Replacements in a minibinder modelled against an SRPBCC family protein

The starting design is a 64-residue minibinder that lays its first strand along a sheet edge of the target, an SRPBCC family protein from Hymenobacter. All structures and binding outcomes here are computed predictions, not laboratory measurements.

Target sequence: MVYTNLVTALASFLRVVPIPLQQIFQAGRGIPAITGTSVVTPWNAVGQSRRVFFASGDSAREEITHYQEGRYFAYRVSEFTLGAKYVAKYAVGEWWRSEQAGQTTVRWRYTFVPKNVLVRPFLALFIRYRWLPYMRAAMARVQQAAAQQLPPANAPTR

Starting design: MKIIYKISKAFKKDISRLVEDDEDALVVAGEITIEYDKNGKIKRITIRQYFNGDDEEEVIEIEQ

Folding the sequences together gives this model.
Amino acid sequence: MVYTNLVTALASFLRVVPIPLQQIFQAGRGIPAITGTSVVTPWNAVGQSRRVFFASGDSAREEITHYQEGRYFAYRVSEFTLGAKYVAKYAVGEWWRSEQAGQTTVRWRYTFVPKNVLVRPFLALFIRYRWLPYMRAAMARVQQAAAQQLPPANAPTR
Amino acid sequence: MKIIYKISKAFKKDISRLVEDDEDALVVAGEITIEYDKNGKIKRITIRQYFNGDDEEEVIEIEQ
């Protein structure tokens, strides 16, 4: 298994959860797990790209389009293989981090561009019944990981 | 308490520059807010998700 730079970059950028993002973004709801990437190190600057491989055998190209350390990160996903290339032209993932008065907020937005107007309804169904539950499960795992980091009686923080 | 209203503005402003020439795009977004107590321990985690821009789908508030 090849450790992915996207997972490392998001973990460093977010600094919210002290576990690997692969444990947060697991396979489910018809979305395969990420099994590796092409080696592009570092992957933390605009214009850098890599290929991401999935357990399904699919792959896609990821290119960083925006990077403001600690605040904003955006990347484009394109050159899909297998079935996905007939449904989606590309997608853009965006992540924000902000802090205010004892709160940390991480926001995400994904924009999916359909291959054409005829497949758009299929992509909308995928988002509603696969992607949205997938992201919900990922966020719930963030909550679970954070709860497990709350100290018991003998934990360090004072 | 947490305030998630600002996601709407960044959400709309940034998207117009990242997606070229495709009014057929489908946008889905979400947010996780982590509240800390005075000792720096996590007090509450809130998760929200949105689909179709101004969706009012508020999915869960998780608290330990």

Binder residues 26 to 36 form backbone hydrogen bonds along the target from Phe112 to Gly102. The binder's Leu26, Val28, Ile32, Gln49 and Phe51 lean against the neighbouring helical surface, while a long loop crosses the sheet. Each design is compared with the parent sequence, the best one so far. Replacements are always in the binder, and residues numbered above 64 always belong to the target.

The first design has isoleucine in place of Ala29, leucine in place of Ile34 and asparagine in place of Asp37. Ala29 touches Arg109, Ile34 touches target Val16 and pairs with Thr104, and Asp37 has no lasting partner. Swapping these in is predicted to make a stronger binder, which becomes the parent sequence. Ile29 spans Arg107 and Arg109, and Leu34 keeps only the backbone bond. Covering the arginines' aliphatic stems may help, though no replacement is tested alone.

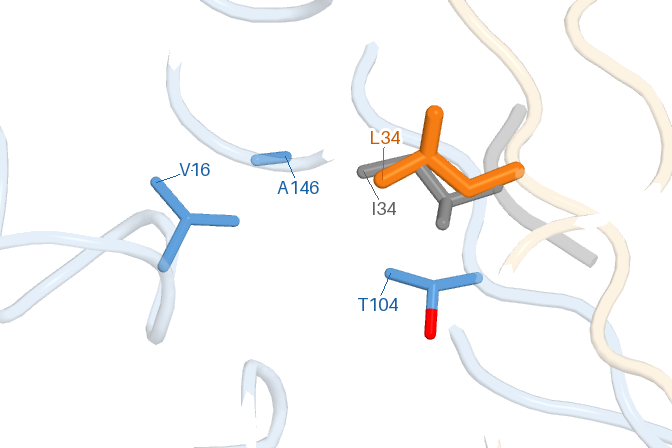
Leucine in place of Ile34 near target Val16, Thr104 and Ala146, with the old side chain gray, the new one orange and target residues blue. Dashes in these pictures mark polar contacts in a single prediction; the discussion ignores those that don't recur across predictions.

The next design has proline in place of Ile32, arginine in place of Gln49 and valine in place of Ile60. Ile32 pairs with Val106 and touches Met139 and Gln143, Gln49 hydrogen-bonds to Leu132 and Arg136, and Ile60 is unengaged. In the model, it appears to bind far less tightly, and no reliable placement emerges. Proline lacks the amide hydrogen used in strand pairing, and arginine could repel Arg136, so either may be responsible.

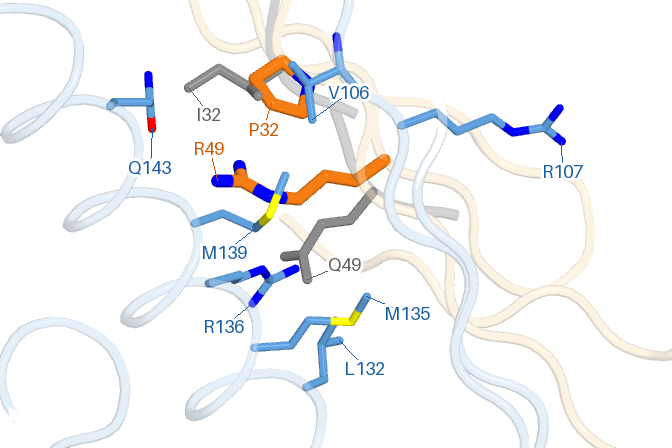
Proline in place of Ile32 and arginine in place of Gln49, with target Val106, Arg136 and Met139.

Isoleucine in place of Val28 comes with valine in place of Asn39. Val28 pairs with Tyr110 and nestles among Phe112, Ile127, Trp131 and Met135, whereas Asn39 has no regular contact. This design is predicted to perform worse than the parent sequence. Ile28 trades Met135 for packing against Tyr110, and Gln49 loses Arg136. The extra carbon may fit this pocket awkwardly.

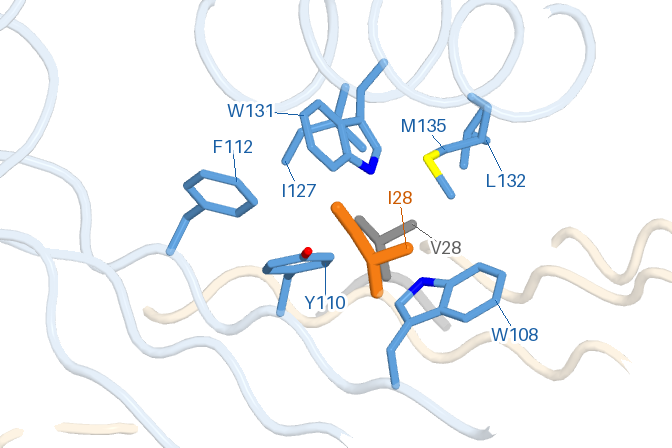
Isoleucine in place of Val28, among target Tyr110, Phe112, Trp131 and Met135.

Another design puts serine in place of Phe11, whose backbone bonds to Arg109, and tyrosine in place of Asp24, which meets Pro114 and Arg120. Computed binding is impaired. Tyr24 keeps those partners and adds Val117, but Ser11 lets go of the target. Losing an acid near Arg120 might outweigh the added packing.

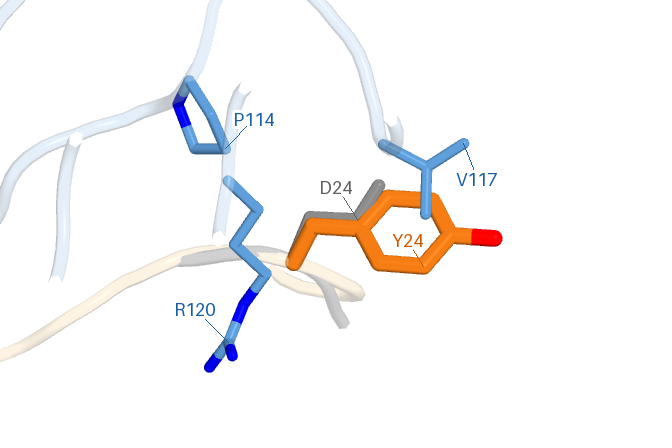
Tyrosine in place of Asp24, beside target Pro114, Val117 and Arg120.

Next come aspartate in place of Val27, lysine in place of Val28 and tyrosine in place of Ile42. Val27 rests on Arg109, Val28 occupies its hydrophobic pocket, and Ile42 grazes Ala147. Modelled with the target, this is seemingly a much weaker binder, with no dependable pose. The cost of burying lysine's charge is a plausible cause.

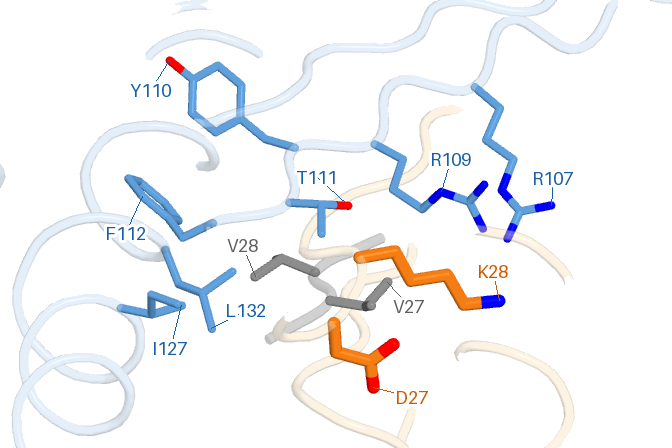
Aspartate in place of Val27 and lysine in place of Val28, with target Arg109, Phe112 and Ile127.

Threonine in place of Phe11 and glutamate in place of Ala25 alter residues with backbone hydrogen bonds to Arg109 and Arg120, respectively. The predicted association is about on par with that of the parent sequence. The binder shifts, leaving both contacts faint and unpairing Leu26 from Phe112. New bonds from Glu23 to Lys89 and Tyr90 may compensate.

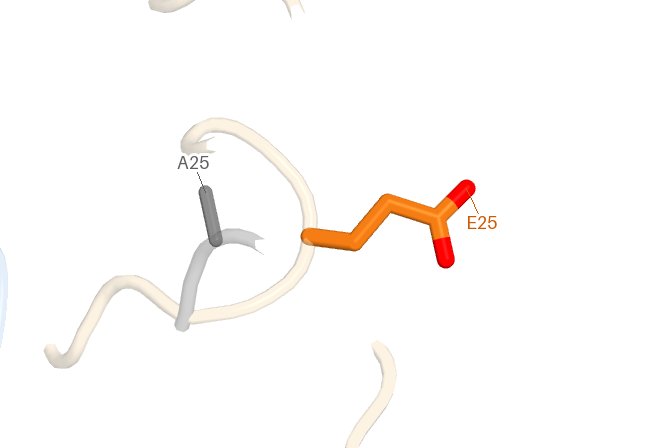
Glutamate in place of Ala25, with the old binder laid onto the new pose.

The following design has lysine in place of Glu31, threonine in place of Ile32 and valine in place of Lys41. Glu31 forms a salt bridge with Arg107, Ile32 lies against Met139 and Gln143, and Lys41 is unengaged. These swaps are expected to leave a far weaker binder. The salt bridge and the Met139 contact vanish, although Thr32 still pairs with Val106. Charge reversal and lost hydrophobic packing could both contribute.

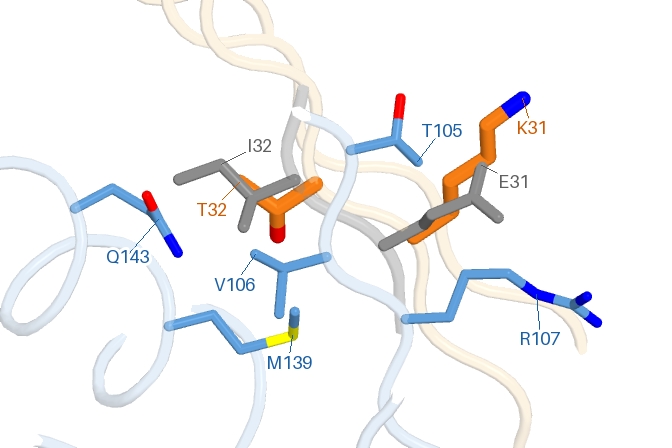
Lysine in place of Glu31 and threonine in place of Ile32, with target Val106, Arg107 and Met139.

Tryptophan in place of Phe51 is joined by phenylalanine in place of Asn52. Phe51 covers Ala124, Ile127, Arg128 and Leu132, while Asn52 brushes Arg128. The modelled design appears to bind much less tightly. It shifts, Trp51 retains only Ala124, and Phe52 just reaches Arg120. The larger rings may not fit against the helix.

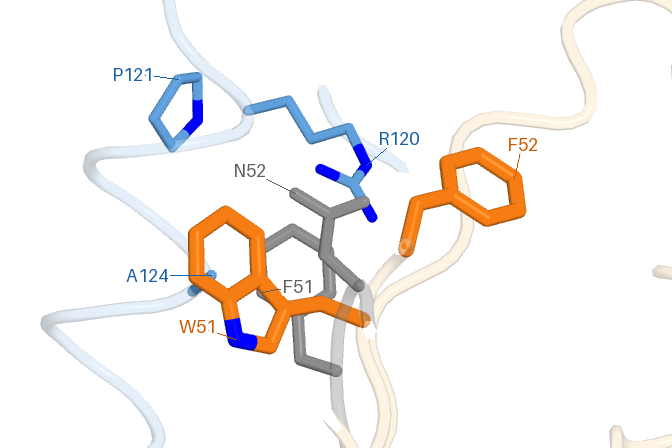
Tryptophan in place of Phe51 and phenylalanine in place of Asn52, overlaid in the new pose near target Arg120, Pro121 and Ala124.

Lysine in place of Leu26 accompanies tryptophan in place of the pocket residue Val28. Leu26 pairs with Phe112 and touches Arg120, Leu123, Ala124 and Ile127. The design is predicted to perform about as well as the parent sequence, but in a different pose. Trp28 takes over the Phe112 pairing and much of Leu26's patch, leaving Lys26 at the fringe. This suggests that another hydrophobic residue can serve that patch if the strand slides.

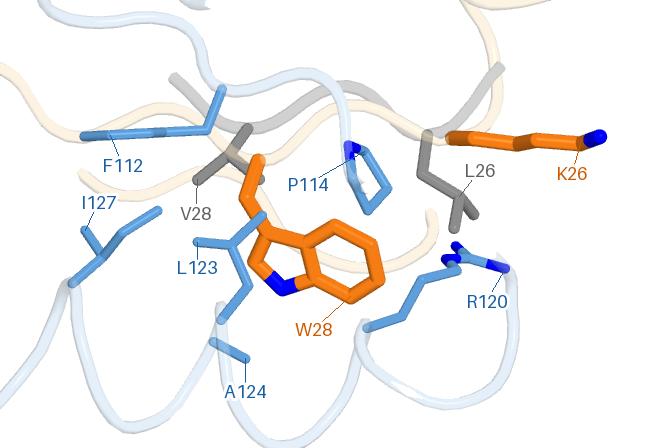
Lysine in place of Leu26 and tryptophan in place of Val28, overlaid in the new pose near target Phe112, Arg120 and Ile127.

A further design has isoleucine in place of Phe51, the ring lying across Ala124 to Leu132, and leucine in place of the unengaged Ile60. Predicted binding is impaired. The binder moves, Ile51 holds only Ala124, and Leu60 skims Arg136. A short, branched side chain probably lacks the ring's reach.

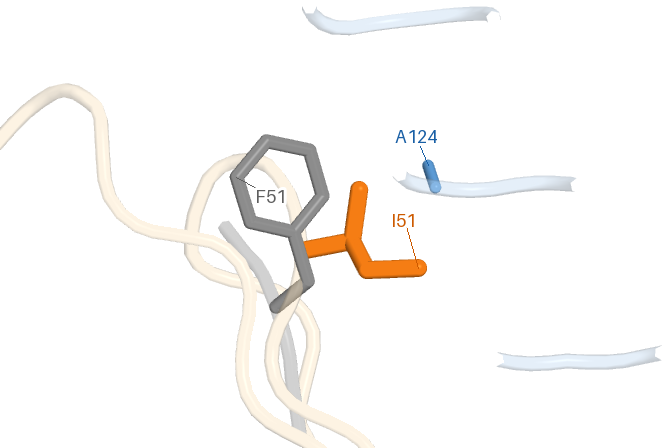
Isoleucine in place of Phe51, overlaid in the new pose beside target Ala124.

Next are leucine in place of Val19, which touches Tyr90, and phenylalanine in place of Glu56, which bridges to Arg136. The modelled complex is seemingly about as strong as before. Leu19 keeps Tyr90 and Phe56 lies against Arg136. Gains elsewhere, including a salt bridge from Glu20 to Arg76, may balance the losses.

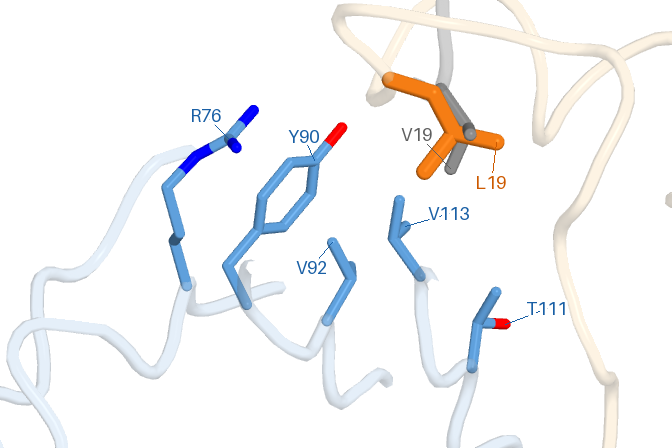
Leucine in place of Val19, with target Arg76, Tyr90 and Val92.

Isoleucine in place of Leu26, on the patch around Leu123 and Ile127, comes with aspartate in place of Glu58, which grazes Arg136. The computed association is strongly disfavored relative to the parent sequence. Yet Ile26 keeps the same partners and Asp58 gains a salt bridge to Arg136. The contacts do not explain this result.

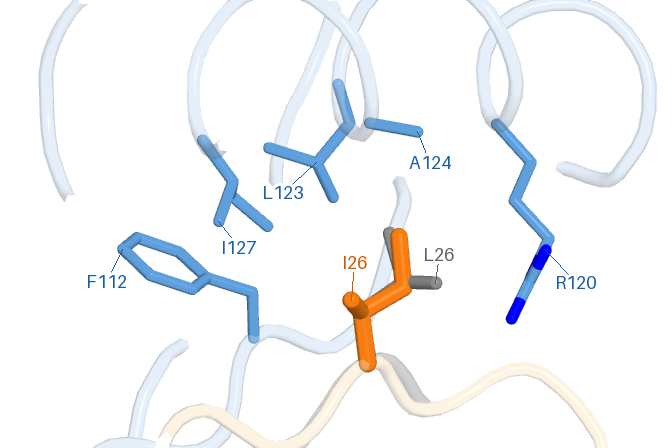
Isoleucine in place of Leu26, with target Phe112, Leu123 and Ile127.

Another design has serine in place of Gly30, which pairs with Trp108, and glutamate in place of Gln49, which hydrogen-bonds to Leu132 and Arg136. The swaps are predicted to strengthen binding, and both enter the parent sequence. Ser30 keeps its pairing and adds Met135, while Glu49 forms a salt bridge with Arg136 as Glu56 loses its own. Filling a small gap, placing the charge better, or both could account for the gain.

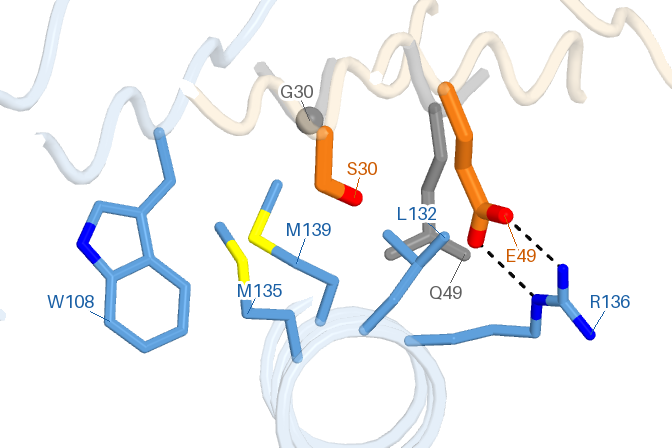
Serine in place of Gly30 and glutamate in place of Gln49, with target Trp108, Met135 and Arg136.

Aspartate in place of Glu23, which brushes Arg120, is combined with tyrosine in place of Ile47, which has no persistent contact in the parent sequence. In the model, the design appears to bind more tightly, and both replacements are carried forward. Asp23 is unengaged, but Tyr47 spreads over Arg136, Met139 and Ala140. That added coverage of the helix is a plausible explanation, although it is not tested separately.

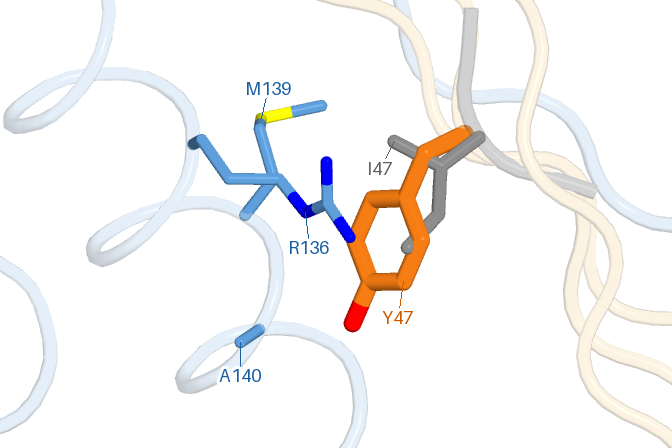
Tyrosine in place of Ile47, with target Arg136, Met139 and Ala140.

Then come leucine in place of Ala25, whose backbone bonds to Arg120, and proline in place of the unengaged Glu63. This design is expected to perform worse than the parent sequence. Neither new residue holds the target, Asp24 loses Pro114 and Arg120, and Val28 now pairs with Phe112. The strand seems to have slipped into a less favorable register.

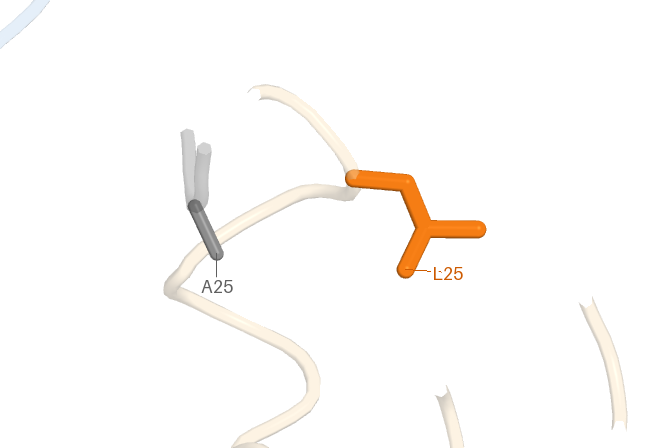
Leucine in place of Ala25, with the old binder laid onto the new pose.

Lysine in place of Arg17 and glutamate in place of Lys38 change two residues without lasting target contacts. Predicted binding is essentially preserved, and the parent sequence stays. The new residues are equally unengaged, which probably explains the indifference.

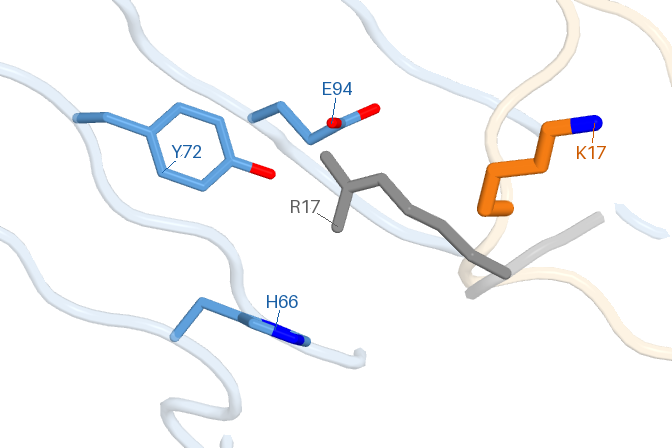
Lysine in place of Arg17, near target His66, Tyr72 and Glu94.

The next design has leucine in place of Ile15, alanine in place of Asp24 and leucine in place of Ala25. Ile15 skims Arg109, Asp24 touches Pro114, and both Asp24 and Ala25 make backbone bonds to Arg120. As modelled, it is seemingly a weaker binder. Both leucines reach Thr111 and the Arg120 bonds survive, but Ala24 misses Pro114, Ile42 loses Gln143 and Tyr47 loses Met139. New loop packing may come at the expense of other contacts.

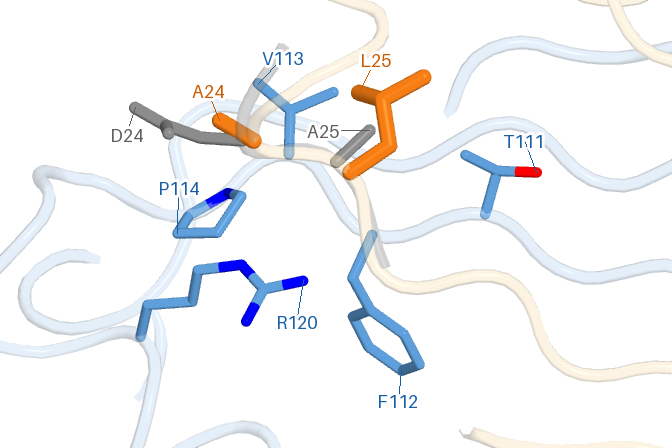
Alanine in place of Asp24 and leucine in place of Ala25, with target Thr111, Pro114 and Arg120.

Proline in place of Glu20, whose backbone bonds to Tyr90, accompanies glycine in place of Ser30, which meets Trp108 and Met135. The predicted association is heavily disfavored relative to the parent sequence. Pro20 loses the hydrogen bond, and Gly30 keeps its strand pairing but loses Met135. Either loss could matter, as could the altered backbone flexibility.

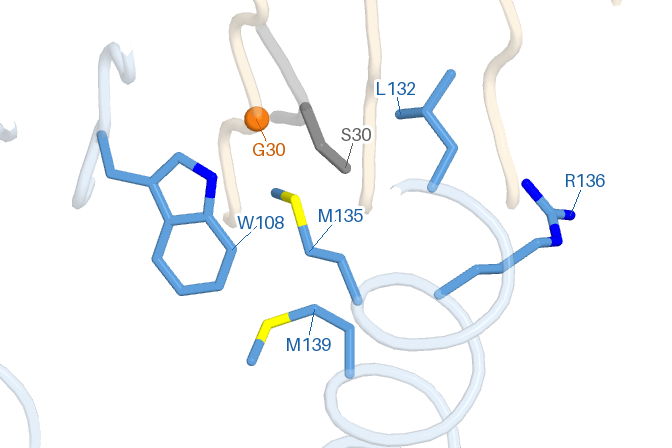
Glycine in place of Ser30, with target Trp108, Leu132 and Met135.

Another design carries serine in place of Lys13, arginine in place of Glu20 and methionine in place of Phe51. Lys13 is unengaged, Glu20 bonds to Tyr90, and Phe51 covers Ala124, Ile127 and Arg128. It is computed to perform worse than the parent sequence. Arg20 and Met51 keep those partners, though Phe11 loses Arg107 and Tyr47 loses Met139. The contacts at the replaced positions offer no clear reason.

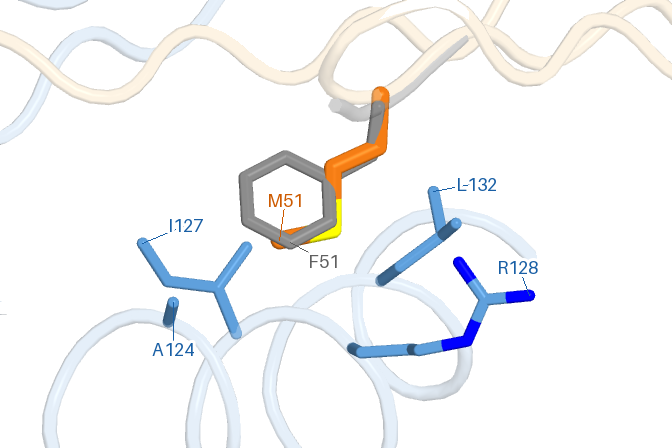
Methionine in place of Phe51, with target Ala124, Ile127 and Arg128.

The best design overall carries Asp23, Ile29, Ser30, Leu34, Asn37, Tyr47 and Glu49. It is predicted to bind far better than the starting design, and its interface is modelled with confidence.

Final design: MKIIYKISKAFKKDISRLVEDDDDALVVISEITLEYNKNGKIKRITYREYFNGDDEEEVIEIEQ

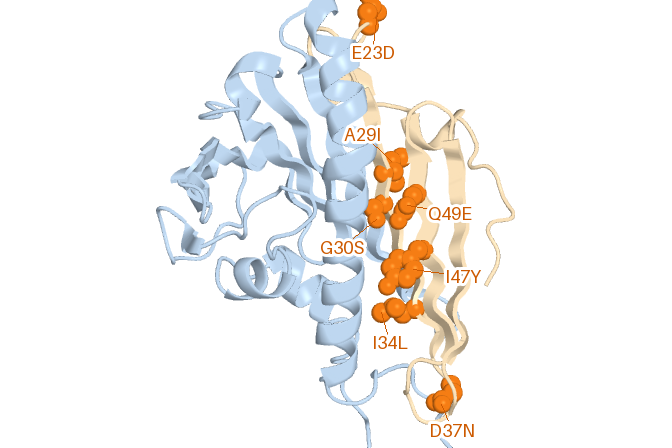
The final complex, with the target pale blue, the binder pale orange and side chains that differ from the start as orange spheres.

The predictions favor a binder whose residues 26 to 36 pair with the target's sheet edge. On the face toward the helical surface, they favor hydrophobic Leu26, Val28 and Ile32, with a small serine at position 30 against Met135. On the other face, Ile29 covers Arg107 and Arg109, and acidic Glu31 complements Arg107. The second strand does best with aromatic Tyr47 near Met139, acidic Glu49 beside Arg136 and Phe51 over Ile127 and Arg128. Because replacements come in groups, these individual preferences are inferences.

The predictions disfavor designs with proline at the backbone-bonded positions 20 or 32, threonine at 32, lysine in the pocket at 28, or positive charge at 31 or 49, opposite target arginines. Every design that replaces Phe51 or Asp24, or puts leucine at 25, also fares worse. Shape seems to matter alongside hydrophobicity, since even isoleucine at 26 or 28 accompanies weaker predicted binding.